# Substitutions in a minibinder against a Natronomonas endonuclease domain

The binder covered a helix near the start of its target, a PD(D/E)XK endonuclease domain-containing protein from Natronomonas, along with a neighbouring acidic loop. The helix presented a strip of hydrophobic side chains bordered by charged ones.

Target sequence: MNTKERGDLTEVIAVAELKRYGYTVSTPVGETARYDLLLDTGAEILRIQCKTGWIRDEECLVFKACSTEYNASGHHANRSYEGEVDAFLVRNPDEDGLFFVPVSDAPSREMTLRLNGGAHPQQNAASEYRLDERLPF

Starting minibinder, 87 residues: MARSSSRSRRARARRRSRLSAADRRLVRRQVARYLRKYFGRSFNKRAFLKVVLEFRRQLGSDSRAARRIFYVFAEDLFLAFRRRRRR

Modelled complex:
């Protein structure tokens, strides 16, 4: 399964889970939006970017919390989603689970979520971001 | 290269091993059912979403067991239709 196919699977799973909770979910027309879907919680509309994570050392779920852009001079730059996306909906590709991560909680590049055990003070516990514990909004 | 494909197969095998035999049979039957329903028809992302939403609703439960079944079904369904098109 290539990167596009994995992303499509993640979006479909995300939409299905959000719809099961009774929320309206909308997708943008075209490919220019910085978000993959809009989640209508009834109280607010959230701009969501879906991310397929990867597993590191069988202990951590990692995802990229930015995009890569080329500037006019040809240099690579990481572009933040702040102001354009409200949250990430991150899928663990190896196990069941979606994680709702506010953009404000994410570092500028990669975010690491510990899957097992308690969180260290310097680490984020995946258990604190589980979608099913954040719902209903 | 081949490692990417091998890693995906191992991840899928681990997810399937967490299902009971009855739940694995349920997934196989439902994937086969939808393969038959869409025989000779286009199976694009919209159709995939429709099927996945229907199956998720039919499971009805919010339990971790139901989510495991759903995730295995979604992936197995996707791969089954992908294999059909590559022929």

The binder's third and fourth helices lay over target Leu9, Val12, Ile13, Val15 and Ala16, while its first helix reached the loop around target Asp94. All structures and outcomes here were computed with a structural model, so they are plausible but untested predictions.

Each mutant was compared with the parent sequence, meaning the best design up to that point. Residues belong to the binder unless marked as the target's.

## Phe48Leu/Arg82Ser

Phe48, in the third helix, rested against target Leu9 and Val12, and Arg82, in the fourth, formed a salt bridge with target Glu5. Replacing both was predicted to strengthen binding greatly, and the mutant became the parent sequence. Leu48 only grazed target Val12, Ser82 hydrogen-bonded to target Glu5, and Tyr71 gained a hydrogen bond to the backbone of target Gly97. Smaller side chains may have let the helices settle better, though neither substitution was tested alone.

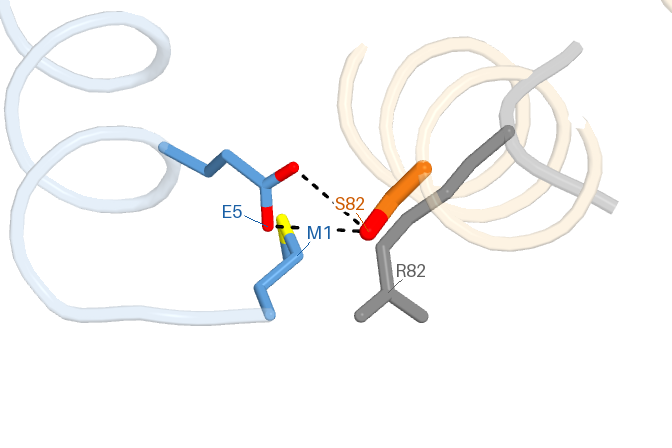
Arg82Ser beside target Met1 and Glu5, with the old side chain gray, the new one orange and target residues blue. Here and below, any dashes link polar atoms that lie close in one sampled model; the text follows the consensus of the predictions, so the two can differ.

## Arg67Gln/Ser82Thr

Arg67, in the fourth helix, paired with target Glu17 and Asp132 but lay near the like charge of target Arg20; Ser82 bonded to target Glu5. This mutant was predicted to weaken binding. Gln67 made only faint contact, and Thr82 touched target Glu5 without the hydrogen bond. Either loss of polar contact could have been responsible.

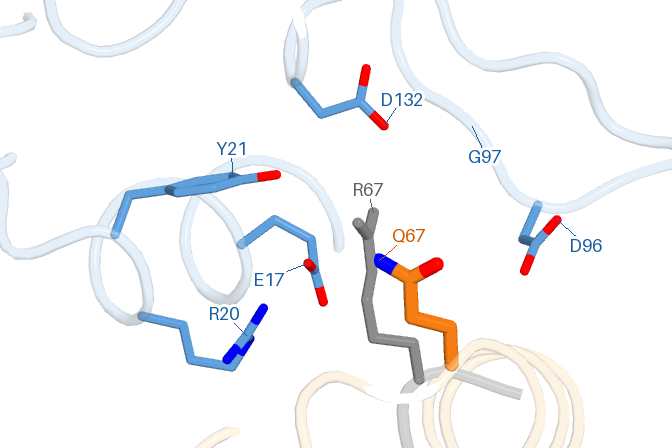
Arg67Gln among target Glu17, Arg20, Asp96 and Asp132.

## Leu53Tyr/Tyr71His

Leu53, in the third helix, met target Ala16 and Lys19. Tyr71, in the fourth, lay against target Ile13, Glu17 and Asp96 and bonded to the backbone of target Gly97. Predicted binding weakened. Tyr53 kept leucine's partners, but His71 lost the contact with target Glu17 and the backbone bond, probably because histidine cannot reach as far as tyrosine's hydroxyl. Either substitution may have contributed.

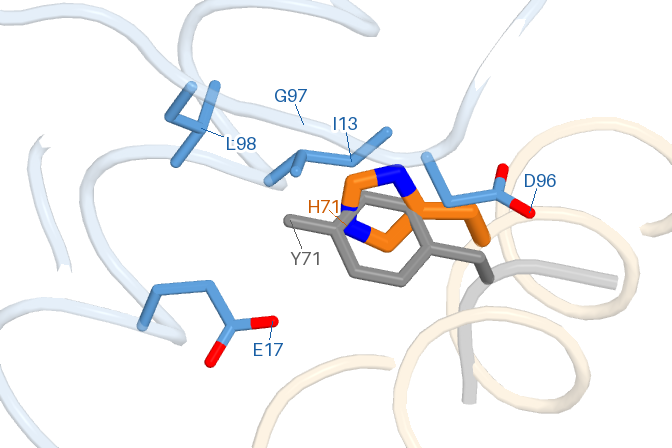
Tyr71His with target Ile13, Glu17, Asp96 and Gly97.

## Met1Tyr/Arg68Val

The binder's Met1 had no consistent partner, and Arg68, in the fourth helix, only brushed target Asp96. Predicted binding was essentially unchanged, and the parent sequence stayed. The new side chains were just as peripheral, which probably explains the tolerance. Arg18 moved its salt bridge from target Glu95 to target Asp96.

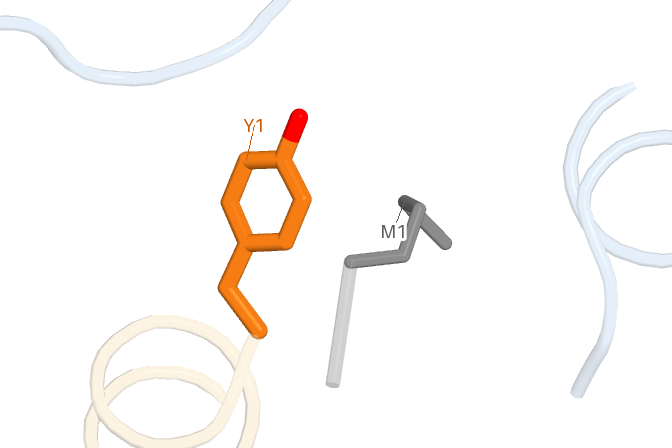
Met1Tyr, with the old binder laid onto the new pose and no target residue near enough to draw.

## Phe70Arg/Tyr71Val

Phe70 covered target Ile13 and Ala16, while its neighbour Tyr71 spanned the target's helix and acidic loop. Exchanging both rings was predicted to weaken binding severely. Arg70 found no lasting partner, Val71 reached only target Asp96, and Ala74 came away from target Ile13. The pair of substitutions likely stripped the hydrophobic cover from that part of the strip.

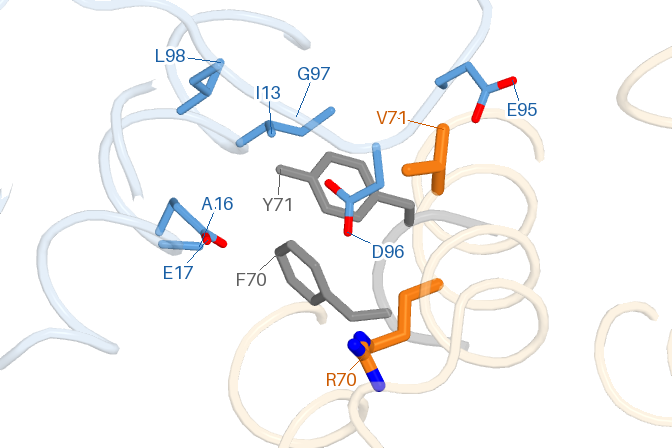
Phe70Arg/Tyr71Val opposite target Ile13, Ala16, Asp96 and Gly97.

## Leu49Ile/Asp62Asn

Leu49, in the third helix, sat on target Val12 and Val15, and the loop residue Asp62 formed a salt bridge with target Arg20. These conservative substitutions were predicted to weaken binding. Ile49 kept the same partners, Asn62 offered a neutral hydrogen bond instead of the charge pair, and Phe70 left target Ala16. Isoleucine's branching near the backbone may have disturbed the fit, though its effect could not be separated from the lost charge.

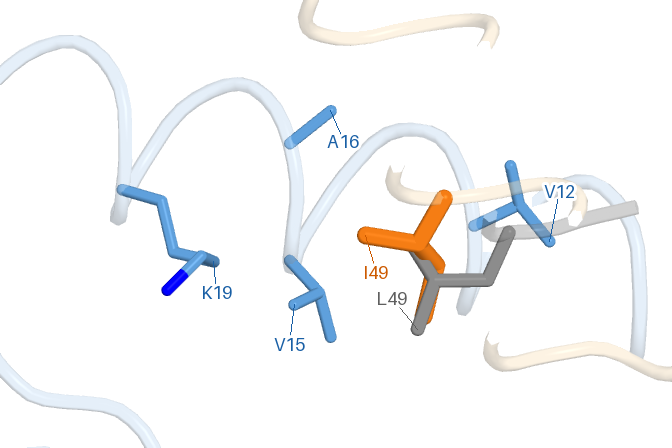
Leu49Ile facing target Val12, Val15, Ala16 and Lys19.

## Leu53Phe

Leu53, lying against target Ala16 and Lys19, was changed alone. Phenylalanine was predicted to weaken binding. The ring touched the same residues, but nearby contacts shifted: the backbone of Gly60 bonded to target Arg20, and Arg67 lost its salt bridge with target Glu17. A broad, rigid ring perhaps fitted this spot less well than leucine.

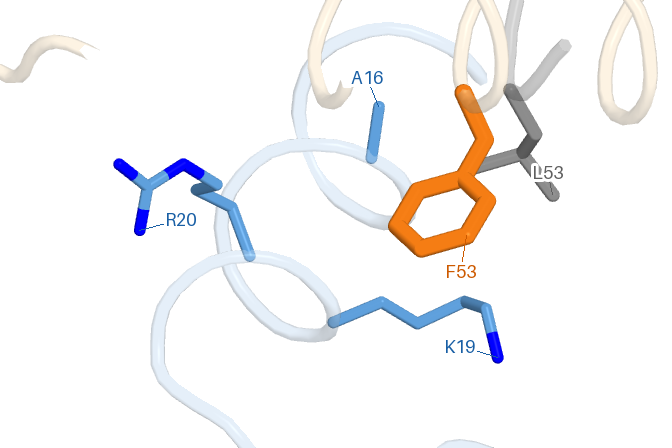
Leu53Phe against target Ala16, Lys19 and Arg20.

## Leu53Glu/Arg68Phe

Leu53 covered target Ala16 and Lys19, whereas Arg68 scarcely reached target Asp96. The pair was predicted to weaken binding sharply. The mutant could not be placed reliably on the target, so its contacts were unknown. Burying a carboxylate against alanine would be costly, a plausible cause, although Phe68 could also have mattered.

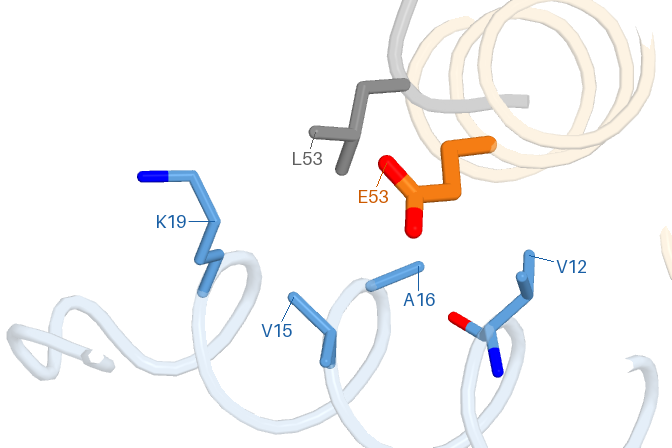
Leu53Glu, with the mutant laid onto the earlier design's pose, near target Val12, Val15, Ala16 and Lys19.

## Arg7Tyr/Glu75Ile

Arg7, in the first helix, lightly touched target Asp94, and Glu75, in the fourth, leaned on target Leu9. Much weaker binding was predicted. Tyr7 merely skimmed target Ile55, Pro93 and Asp94, and Ile75 hardly met target Leu9. Isoleucine may have lacked glutamate's reach, and removing a positive charge beside the acidic loop may have added to the cost.

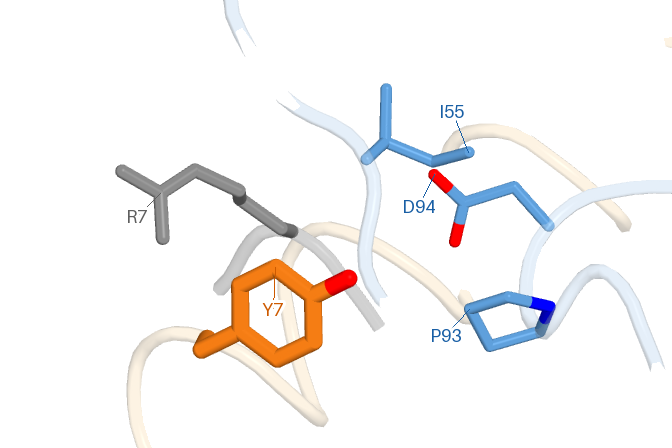
Arg7Tyr near target Ile55, Pro93 and Asp94.

## Phe78Ser/Leu79Val

Late in the fourth helix, Phe78 contacted target Met1, Asp8 and Leu9, and Leu79 touched target Met1. Shrinking both was predicted to strengthen binding, and the pair was carried forward. Both still met target Met1, and Ser78 kept target Leu9. Lys45 lost its salt bridge with target Asp8, but Leu48 settled onto target Val12 and Arg7 engaged target Ile55 and Asp94. Less bulk here may have improved the seating of the whole binder.

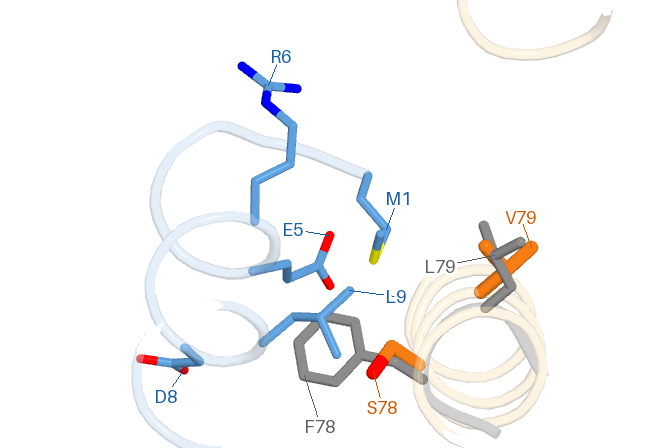
Phe78Ser/Leu79Val alongside target Met1, Glu5, Asp8 and Leu9.

## Ala74Met

The methyl group of Ala74, in the fourth helix, faced target Ile13. Methionine alone was predicted to weaken binding greatly. It still touched that isoleucine, but Tyr71 lost its backbone hydrogen bond, Glu75 left target Leu9, and Arg18 lost its salt bridge with target Glu95. The longer side chain probably wedged apart closely fitting surfaces.

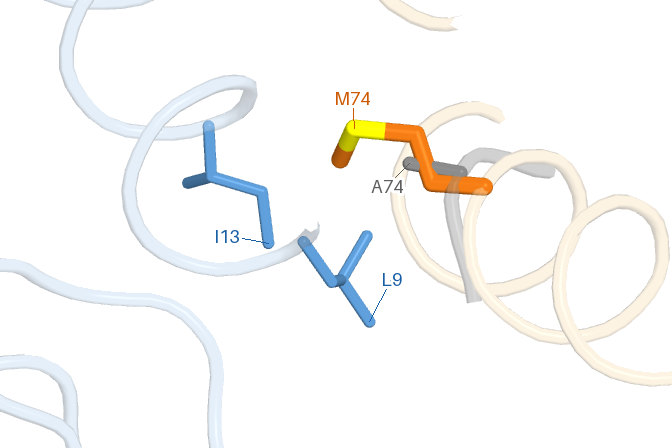
Ala74Met next to target Leu9 and Ile13.

## Val52Met/Ala74Lys

Val52, in the third helix, and Ala74 rested on target Val12 and Ile13, respectively. A large weakening of binding was predicted when both were lengthened. No dependable arrangement of the complex emerged. Crowding at position 74 would agree with the methionine result, now with a charge added against a hydrophobic surface, but the share of Met52 remained unknown.

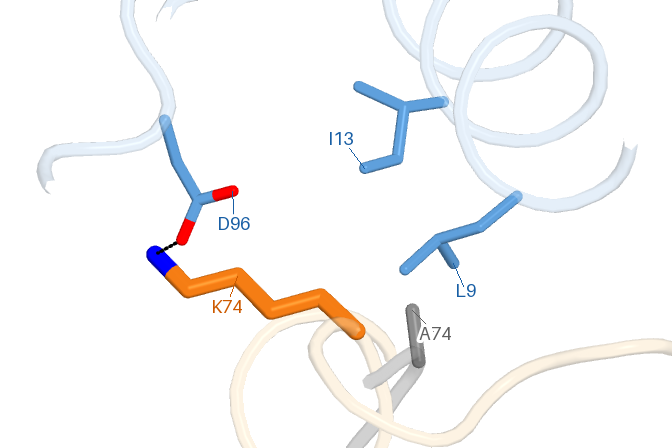
Ala74Lys with target Leu9, Ile13 and Asp96.

## Ala11Arg/Asp62Ser

Ala11, in the first helix, touched target Asp94, and Asp62 paired with target Arg20. The substitutions left predicted binding about level and were not kept. Arg11 formed a salt bridge with target Asp94 as Arg7 lost its own, and Ser62 barely reached target Arg20. The new arginine seemed to replace an interaction rather than add one.

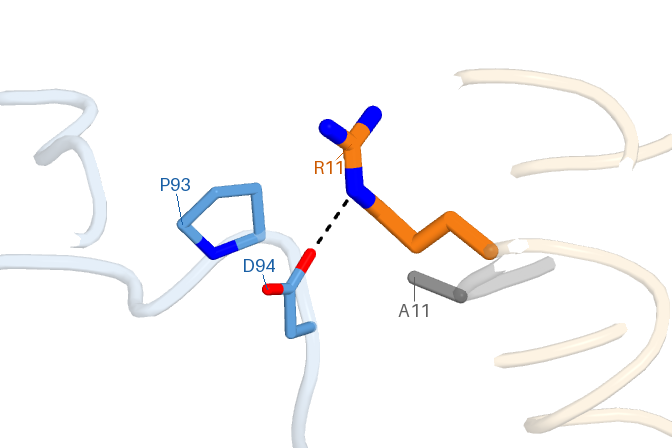
Ala11Arg beside target Pro93 and Asp94.

## Arg67Asp/Glu75Tyr

Arg67 lay between an attractive partner, target Glu17, and a repulsive one, target Arg20; Glu75 rested on target Leu9. Together the substitutions were predicted to weaken binding markedly. Asp67 paired with the target's arginine but faced its glutamate, and Tyr75 contacted target Met1 instead of target Leu9. Charge reversal apparently traded one repulsion for another, and the lost leucine contact may also have hurt.

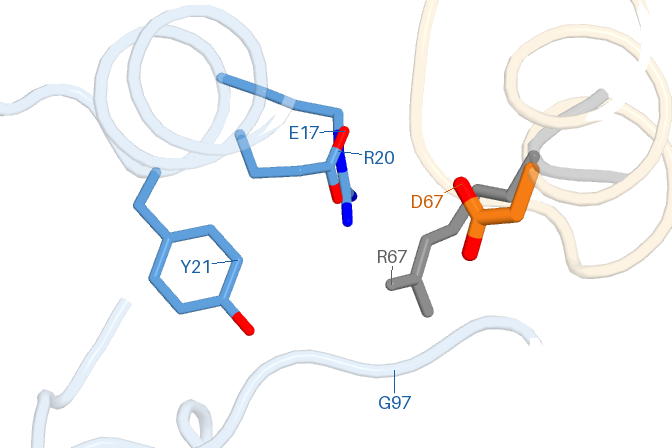
Arg67Asp amid target Glu17, Arg20, Tyr21 and Gly97.

## Ser82Leu

Ser82 touched target Met1 and hydrogen-bonded to target Glu5. With leucine there, predicted binding became far weaker. Leu82 contacted both residues but had no hydroxyl for the bond, and distant Arg7 and Arg15 lost polar links to target Asp94. Taken with the arginine and threonine versions, this suggested a preference for a very small polar side chain.

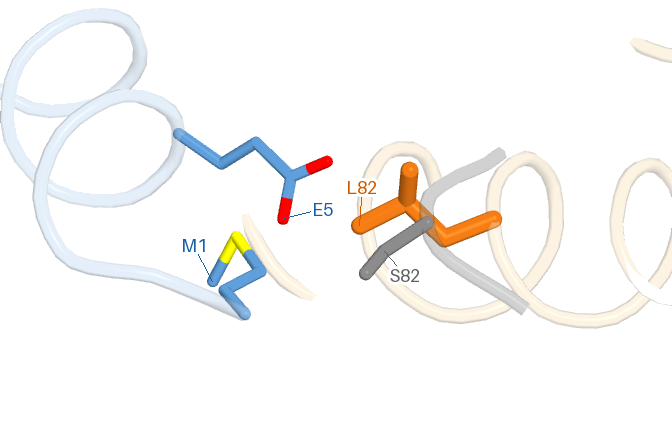
Ser82Leu facing target Met1 and Glu5.

## Leu53Ile/Arg67Glu

Leu53 adjoined target Ala16 and Lys19, and Arg67 bridged to target Glu17 while lying against target Arg20. The mutant was predicted to weaken binding. Ile53 retained leucine's partners, whereas Glu67 approached the like charge of target Glu17 without pairing with target Arg20. Repulsion was a likely contributor, though isoleucine's different shape could not be excluded.

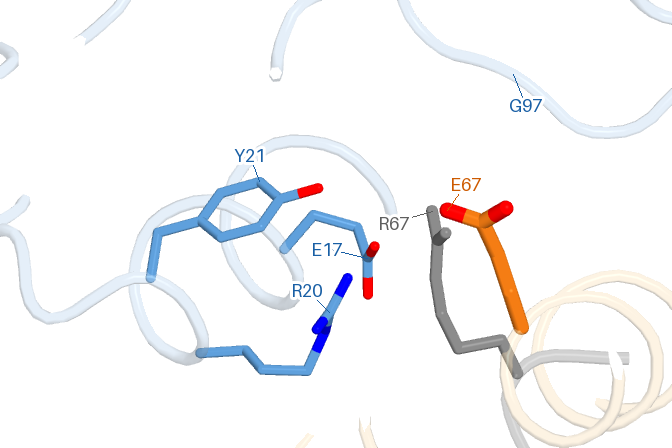
Arg67Glu near target Glu17, Arg20, Tyr21 and Gly97.

## Arg67Gln

Arg67, flanked by target Glu17 and Arg20, was now replaced on its own. Glutamine was predicted to strengthen binding and entered the parent sequence. It hydrogen-bonded to both target residues. An amide can both donate and accept hydrogen bonds, so it probably satisfied the opposite charges while repelling neither. This cast suspicion on Thr82 in the earlier Arg67Gln/Ser82Thr mutant, although the parent sequence had since changed.

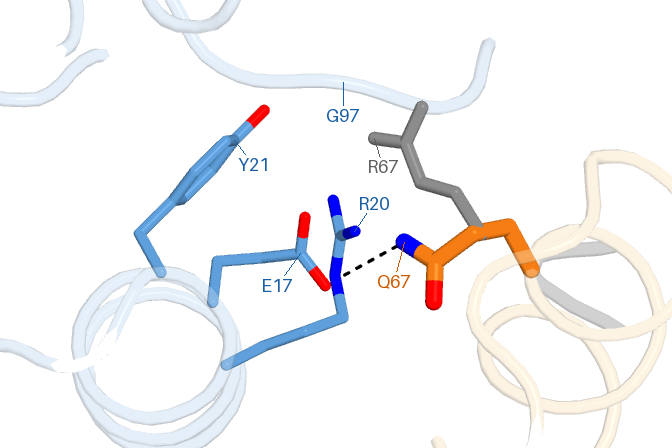
Arg67Gln with target Glu17, Arg20, Tyr21 and Gly97.

## Leu53Trp

Leu53 still lay over target Ala16 and Lys19. Introducing tryptophan was predicted to weaken binding. The indole extended onto target Arg20, which lost its hydrogen bond with Gln67 and its close packing with Asp62. The added contact seemingly came at the expense of better ones.

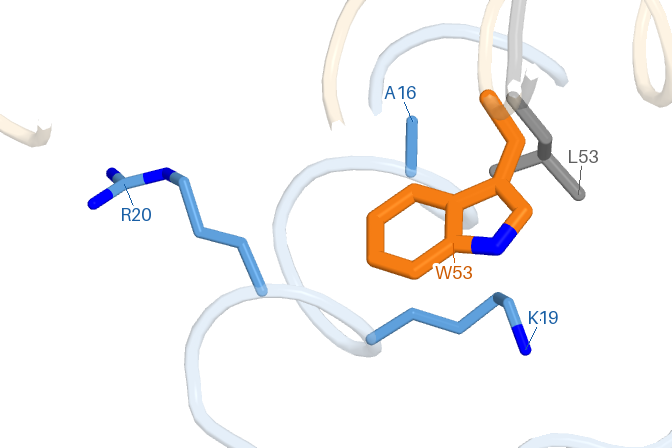
Leu53Trp over target Ala16, Lys19 and Arg20.

## Phe48Leu/Arg67Gln/Phe78Ser/Leu79Val/Arg82Ser

The best design overall carried these five substitutions, which together were predicted to strengthen binding greatly over the start. Its interface was modelled with confidence.

Final sequence: MARSSSRSRRARARRRSRLSAADRRLVRRQVARYLRKYFGRSFNKRALLKVVLEFRRQLGSDSRAAQRIFYVFAEDLSVAFSRRRRR

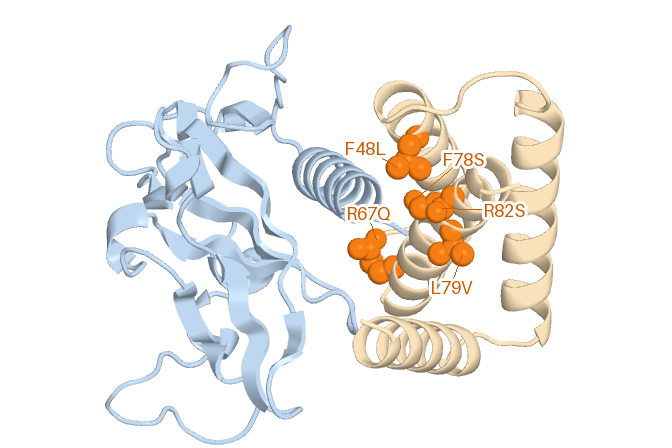
The whole final complex, with the target pale blue, the binder pale orange and side chains that differ from the start as orange spheres.

The predictions favored a closely fitted hydrophobic centre. Leu48, Leu49 and Val52 gathered around target Val12, Leu53 and Phe70 covered target Ala16, and Tyr71 and Ala74 met target Ile13. Leucine was preferred at 53 and tiny alanine at 74, while tyrosine at 71 supplied both a ring and a bond to the backbone of target Gly97.

Around that centre, they favored matched polar groups: neutral glutamine at 67 between target Glu17 and Arg20, and serine at 82 for target Glu5. Smaller residues at 78 and 79 helped as a pair. The best model also kept Glu75 against target Leu9, Lys45 paired with target Glu11, Asp62 with target Arg20, and the first helix's arginines along the acidic loop.

The clearest things to avoid, from single substitutions, were aromatic rings at 53, added bulk at 74 and leucine at 82. With less certainty, because the substitutions came in pairs, the predictions also argued against acids at 53 or 67, replacing Glu75, and removing the rings at 70 and 71.